# Side-chain replacements in a minibinder against a DUF2147 protein

The target is a DUF2147 domain-containing protein from Burkholderiales, possibly a single domain of it. The site consists of strands and their adjoining loops.

Target sequence: MKAALATALLLASTTAAMAQMSPVGLWRSVDDKTGEVKAEIRIEEVGNAFAGRIEKTLKKDTKADAVCDECTDDRKGKPILGLEIIRGNKILDPENGKEYRASFTPIADGKKLEVRGYLGPFWRTQVWNRAQ

Starting 87-residue minibinder: SKKYKVSKKLVEEIKNILKENGLEGDAEDFYDMIGDLGDDGEVVFEFNTNPTEEDFEIYKEDGLDPLSFEELKKLLKKIIELMDKNQ

Here is the predicted structure of the unmutated complex.
Amino acid sequence: MKAALATALLLASTTAAMAQMSPVGLWRSVDDKTGEVKAEIRIEEVGNAFAGRIEKTLKKDTKADAVCDECTDDRKGKPILGLEIIRGNKILDPENGKEYRASFTPIADGKKLEVRGYLGPFWRTQVWNRAQ
Amino acid sequence: SKKYKVSKKLVEEIKNILKENGLEGDAEDFYDMIGDLGDDGEVVFEFNTNPTEEDFEIYKEDGLDPLSFEELKKLLKKIIELMDKNQ
């Protein structure tokens, strides 16, 4: 009885900490070249992977009816708003239609997300801010 | 890994090195990943300074990679040296 309660409390504590330190949630993406807030991206967990879609476009010059003309798969011609840009461990850049292997690392106690796009041994890192 | 500030000029030099080594598709992918920086723009790029063969598998996806893993490592070392000189 007492050991079972202690185990349950520890599991609840680790679960809460893992939820805070998770890529899941609503994030504001930031252009690392300009510092401009670009979009709100909703990330959710699907199986053992992540899925993320553009929930809101915040970049000042984005047309409301913008589409992914450069996409080459099932996303070609789909609206940028609502576009699924994170599938598994890959991220799509809708401006060039290319997918990159990606990693998503919560930092700053889950308030920020380190988003890395890889091209072989190279990577570029953006830091997104949790919007919740 | 190591972080580098990469200007438009440095991006073009890296793109040209990739092209000169038969990696034209990879050169375009590299350029596209960075995007247009303009003359005064910079971006922070990171390099894995001890890559594995798996890190290069994306370059072989289309089946026409002209370079071995050892040749790719030498090419990466050349690019890292170029970036070290331009900090």

All structures and binding outcomes are computed predictions, untested by experiment. Each design modifies the best one so far, the incumbent, and every replacement is in the binder.

## Helix 2 and strand 2

Against the starting design, Asp32→Ser likely wins on predicted binding and becomes the incumbent. This helix 2 position loses its salt bridge to target Lys98 but still rests against it and keeps a backbone hydrogen bond to target Asn96. The benefit may arise elsewhere, as binder Phe30 reaches target Phe122 and binder Asp62 pairs with target Arg101.

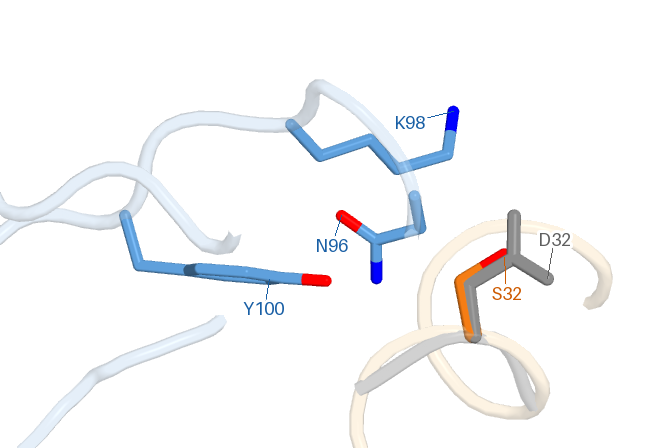
Asp32→Ser, with the old side chain in gray, the new in orange, and target Asn96, Lys98 and Tyr100 in blue. These views use one predicted model apiece and draw its polar contacts as dashes; the text goes by what most predictions agree on, which may be fewer bonds.

Together, Ile34→Phe and Phe47→Val strengthen the predicted interaction, and both are carried forward. On helix 2, Phe34 trades a backbone hydrogen bond to target Arg124 for packing against target Phe122, Trp123 and Arg124. On strand 2, the smaller Val47 still meets target Phe122. Neither replacement can be credited alone.

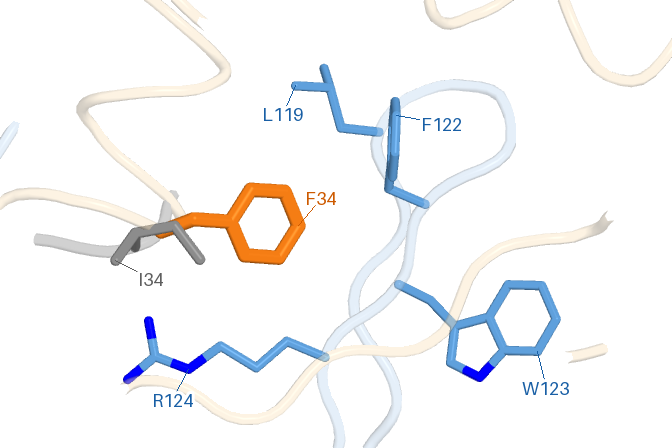
Ile34→Phe beside target Leu119, Phe122, Trp123 and Arg124.

## The helices around the target's Gly120–Pro121 loop

The Tyr59→Ile variant's predicted affinity appears about the same as that of the incumbent, which stays. The helix 3 tyrosine lies against target Gly120 and Pro121, whereas isoleucine makes no lasting contact, so this packing seems dispensable here.

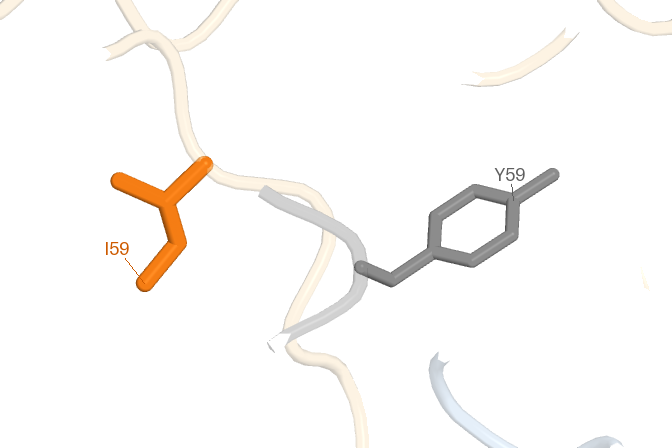
Tyr59→Ile, with the old binder laid onto the new pose and no target residue close enough to draw.

Against the incumbent, Glu28→Gln with Leu76→Phe likely loses heavily on predicted binding and is dropped. Position 28 on helix 2 has no stable target contact in either form, while Phe76 on helix 4 meets target Pro121 and Phe122 just as leucine does. Crowding by the ring is possible, but the contacts do not explain so large a loss.

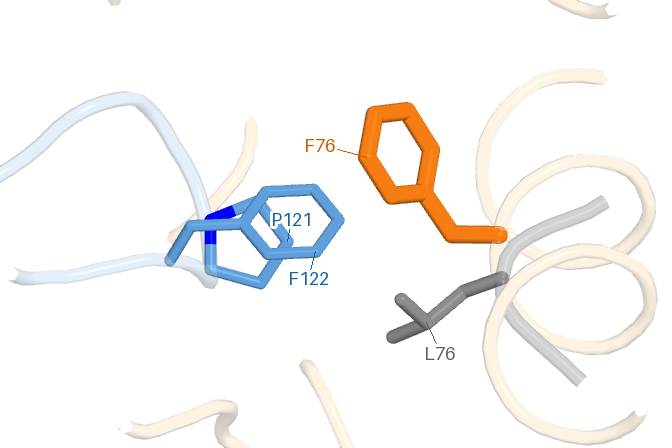
Leu76→Phe beside target Pro121 and Phe122.

The combination of Phe30→Val, Ser32→Gln and Met33→Trp on helix 2 weakens the modelled interaction and is not kept. Val30 retains target Leu119 but no longer reaches Phe122, and Gln32 leaves target Lys98 to graze Asn96. Trp33 stays on target Tyr100 and Gly117 while exchanging Tyr118 for packing on Arg124. Reduced cover of target Phe122 may contribute, though the effects cannot be separated.

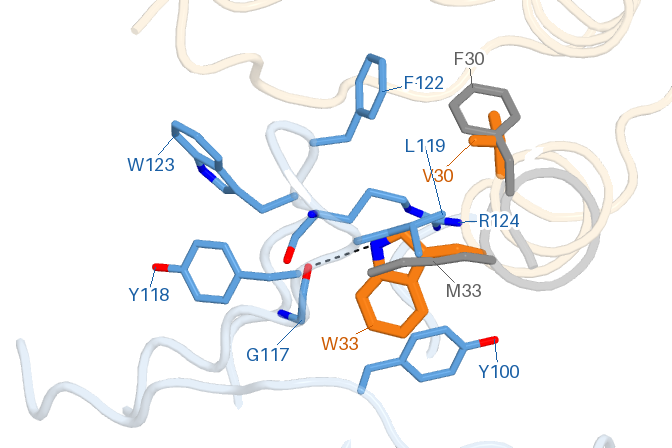
Met33→Trp and Phe30→Val among target residues including Tyr100, Leu119, Phe122 and Arg124.

The Asp26→Phe variant's computed affinity is far higher than the incumbent's, and it takes over. Aspartate on helix 2 only brushes target Leu119, whereas phenylalanine lies across Leu119, Gly120 and Phe122. A ring probably suits this nonpolar patch because it shields the surface from water without burying a charge. Binder Asp62 also regains its salt bridge to target Arg101.

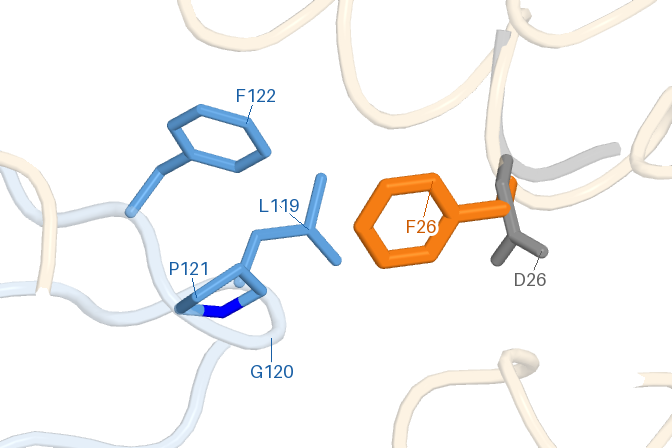
Asp26→Phe beside target Leu119, Gly120, Pro121 and Phe122.

## The paired strand and the surfaces beside it

Against the incumbent, Glu46→Asp likely ties on predicted binding, so glutamate stays. The shorter side chain loses a hydrogen bond to target Trp123, but packing and backbone pairing with that residue persist, suggesting that these matter more at this strand 2 position.

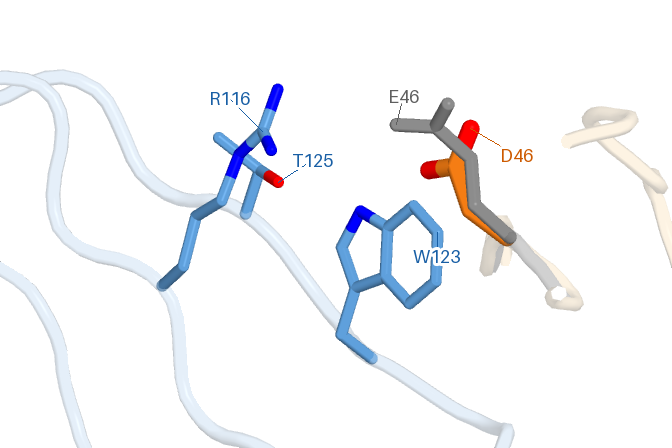
Glu46→Asp beside target Arg116, Trp123 and Thr125.

Phe26→Ser greatly weakens the predicted interaction and is rejected. Serine gives up target Gly120 and Phe122 and scarcely reaches Leu119, while binder Ile58 and Asp62 lose hold of target Arg101. Since both serine and aspartate fare poorly, the advantage of phenylalanine seems to come from nonpolar bulk, beyond simply removing a charge.

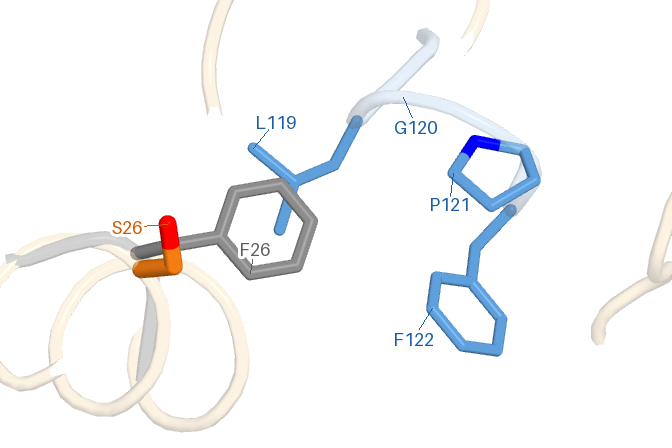
Phe26→Ser beside target Leu119, Gly120, Pro121 and Phe122.

With Phe30→Leu, Val47→Tyr and Asp62→Glu, expected affinity is far lower than that of the incumbent, which remains. Leu30 keeps target Phe122 and adds Leu119, but Tyr47 loses target Pro121, and binder Phe34 comes off target Phe122. On helix 3, Glu62 preserves the salt bridge and hydrogen bond yet loses aspartate's packing on target Arg101, Leu119 and Gly120. A looser fit around the loop is plausible, with no single replacement identifiable as the cause.

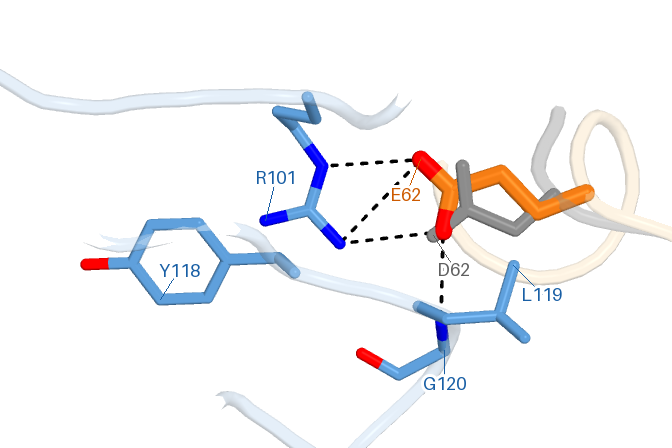
Asp62→Glu beside target Arg101, Tyr118, Leu119 and Gly120.

Against the incumbent, Ser32→Thr likely loses on modelled binding and is set aside. Contact moves from target Lys98 to Asn96, and helix 3 loses packing on target Arg101 and Pro121. Threonine's branched side chain is generally less comfortable in a helix and may shift how the binder sits.

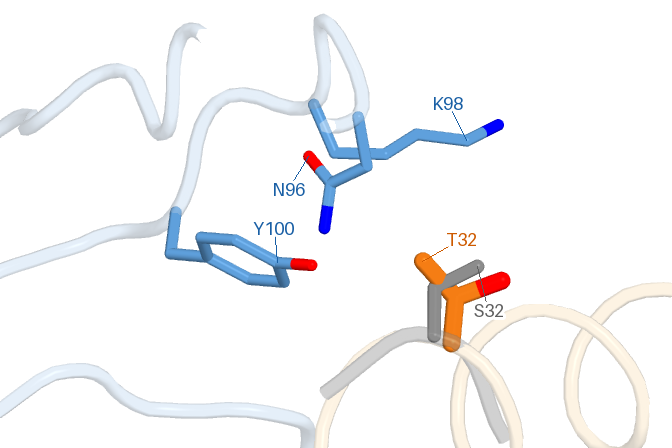
Ser32→Thr beside target Asn96, Lys98 and Tyr100.

Glu46→Thr leaves the predicted interaction essentially unchanged and is not adopted. Like aspartate, threonine keeps the backbone pairing and packing with target Trp123 while dropping the additional hydrogen bond. A negative charge therefore appears unnecessary here.

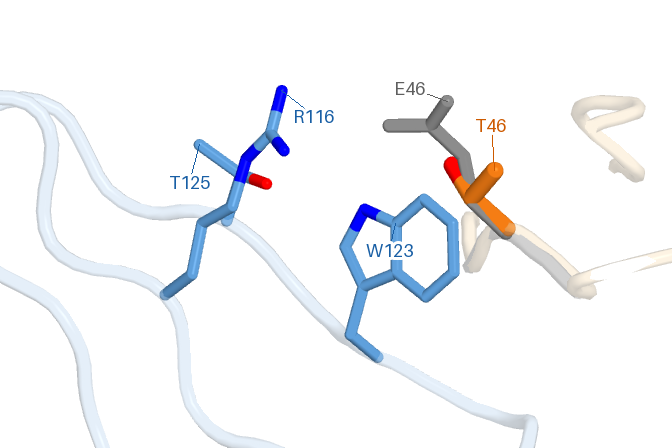
Glu46→Thr beside target Arg116, Trp123 and Thr125.

The Val47→Met variant's computed affinity seems level with the incumbent's, so valine stays. Methionine touches target Phe122 but not Pro121, and binder Leu76 loses its own contact with target Phe122. The flexible nonpolar chain may make up for the packing it displaces.

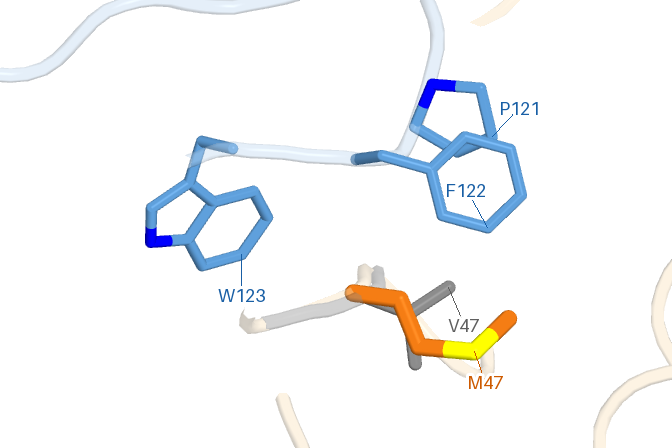
Val47→Met beside target Pro121, Phe122 and Trp123.

## From helix 2 through the loop to strand 2

Against the incumbent, the design combining Ser32→Asp, Phe34→Ile and Phe45→Leu likely wins on predicted binding, and all three are carried forward. Binder Asp32 restores the salt bridge to target Lys98 and the backbone hydrogen bond to Asn96. Ile34 exchanges packing on target Phe122 and Arg124 for a backbone hydrogen bond to the latter, while Leu45 on strand 2 maintains contact with target Phe122.

Positions 32 and 34 thus return to their starting residues, although earlier designs improve on leaving them. Their preferences may depend on the surrounding residues, or Leu45 may supply the gain; this design cannot distinguish the two.

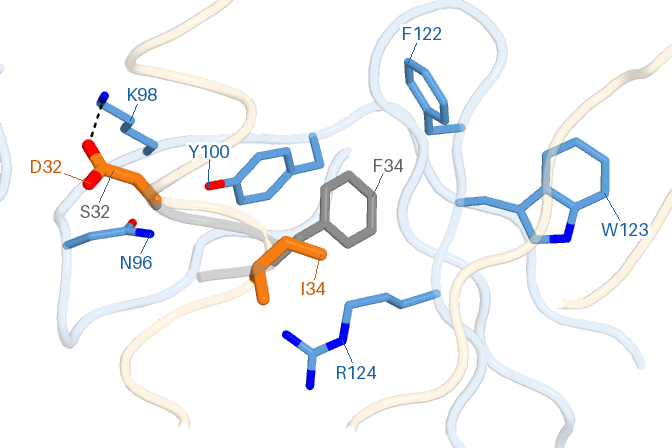
Ser32→Asp and Phe34→Ile among target residues including Asn96, Lys98, Phe122 and Arg124.

Glu46→Phe leaves the modelled interaction about where it is, and the incumbent stays. The ring adds packing on target Thr125, but the extra hydrogen bond to target Trp123 goes, as does binder Asn48's contact with that residue. Backbone pairing and packing with target Trp123 survive with every side chain tried at 46, which may explain why they perform alike.

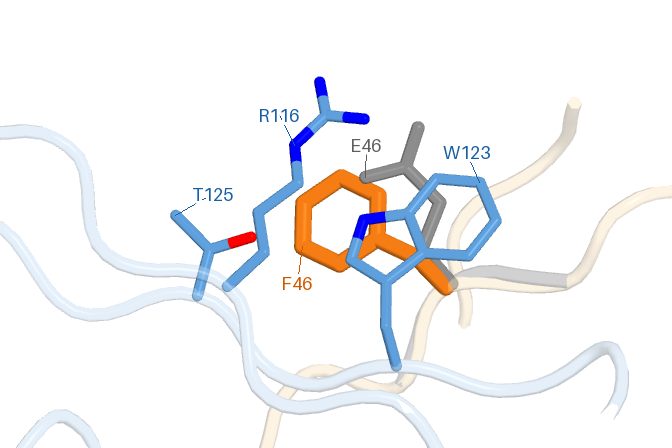
Glu46→Phe beside target Arg116, Trp123 and Thr125.

With Val47→Phe and Tyr59→Phe, predicted affinity seems lower than the incumbent's, and neither is retained. Phe47 meets target Phe122 as valine does, but Phe59 loses target Gly120 and only skims Pro121. Binder Phe26 also leaves target Gly120, and binder Asp62 loses its salt bridge. The earlier tolerance of isoleucine at position 59 hints that bulk at 47 is responsible, though that comparison involves a different incumbent.

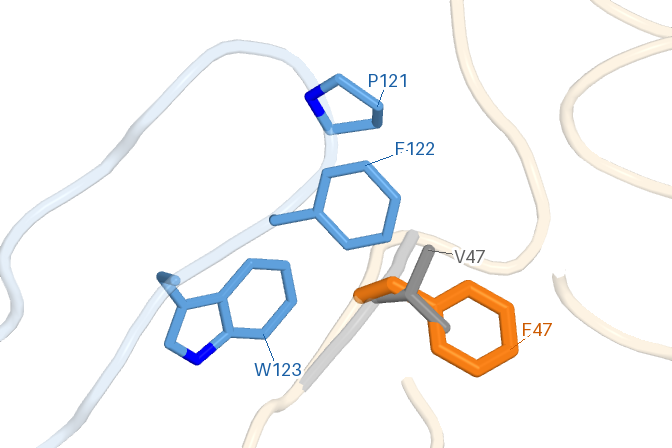
Val47→Phe beside target Pro121, Phe122 and Trp123.

Against the incumbent, Asp36→Tyr likely ties on computed binding, so aspartate stays. Both residues at this loop position make a backbone hydrogen bond to target Lys33, and the variant gains another from binder Ile34. The ring finds no packing partner on the target, which may be why the change matters little.

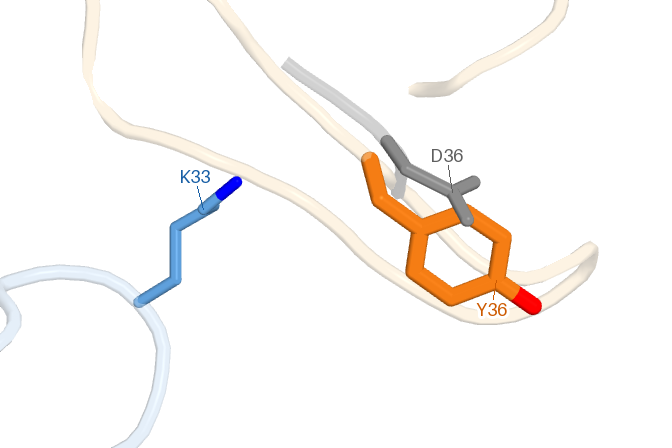
Asp36→Tyr beside target Lys33.

## The whole interface

The best design overall is the one produced by Ser32→Asp, Phe34→Ile and Phe45→Leu. It differs from the start by Asp26→Phe, Phe45→Leu and Phe47→Val, its predicted binding is far better, and its interface is modelled with confidence.

Final minibinder: SKKYKVSKKLVEEIKNILKENGLEGFAEDFYDMIGDLGDDGEVVLEVNTNPTEEDFEIYKEDGLDPLSFEELKKLLKKIIELMDKNQ

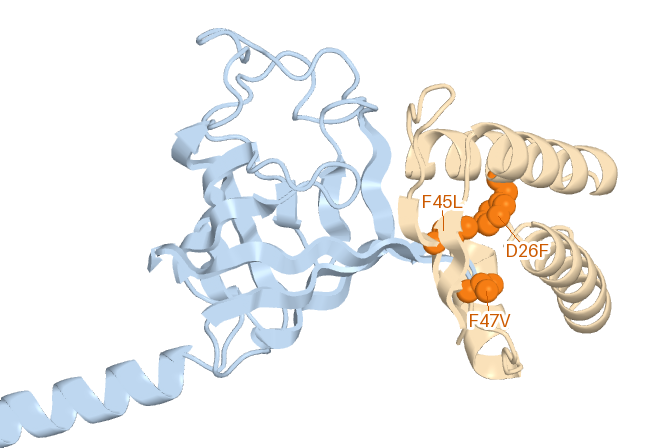
The final complex, with the target in pale blue, the binder in pale orange, and side chains that differ from the start as orange spheres.

The predictions favor nonpolar cover over target Leu119 through Phe122. The clearest preference is for phenylalanine at binder position 26, with binder Phe30, Leu45, Val47, Leu76 and Ile79 also gathered around target Phe122. At the edges, binder Asp29 and Asp32 pair with target Lys98 and binder Asp62 with target Arg101, although serine can also serve at 32. Position 46 appears to need backbone pairing with target Trp123 more than any particular side chain, and positions 36 and 59 tolerate the single replacements tried.

The predictions argue against small polar residues at 26 and threonine at 32. They accept valine or methionine at 47, while aromatic rings at 47 or 76 look risky, although that evidence comes only from combined replacements.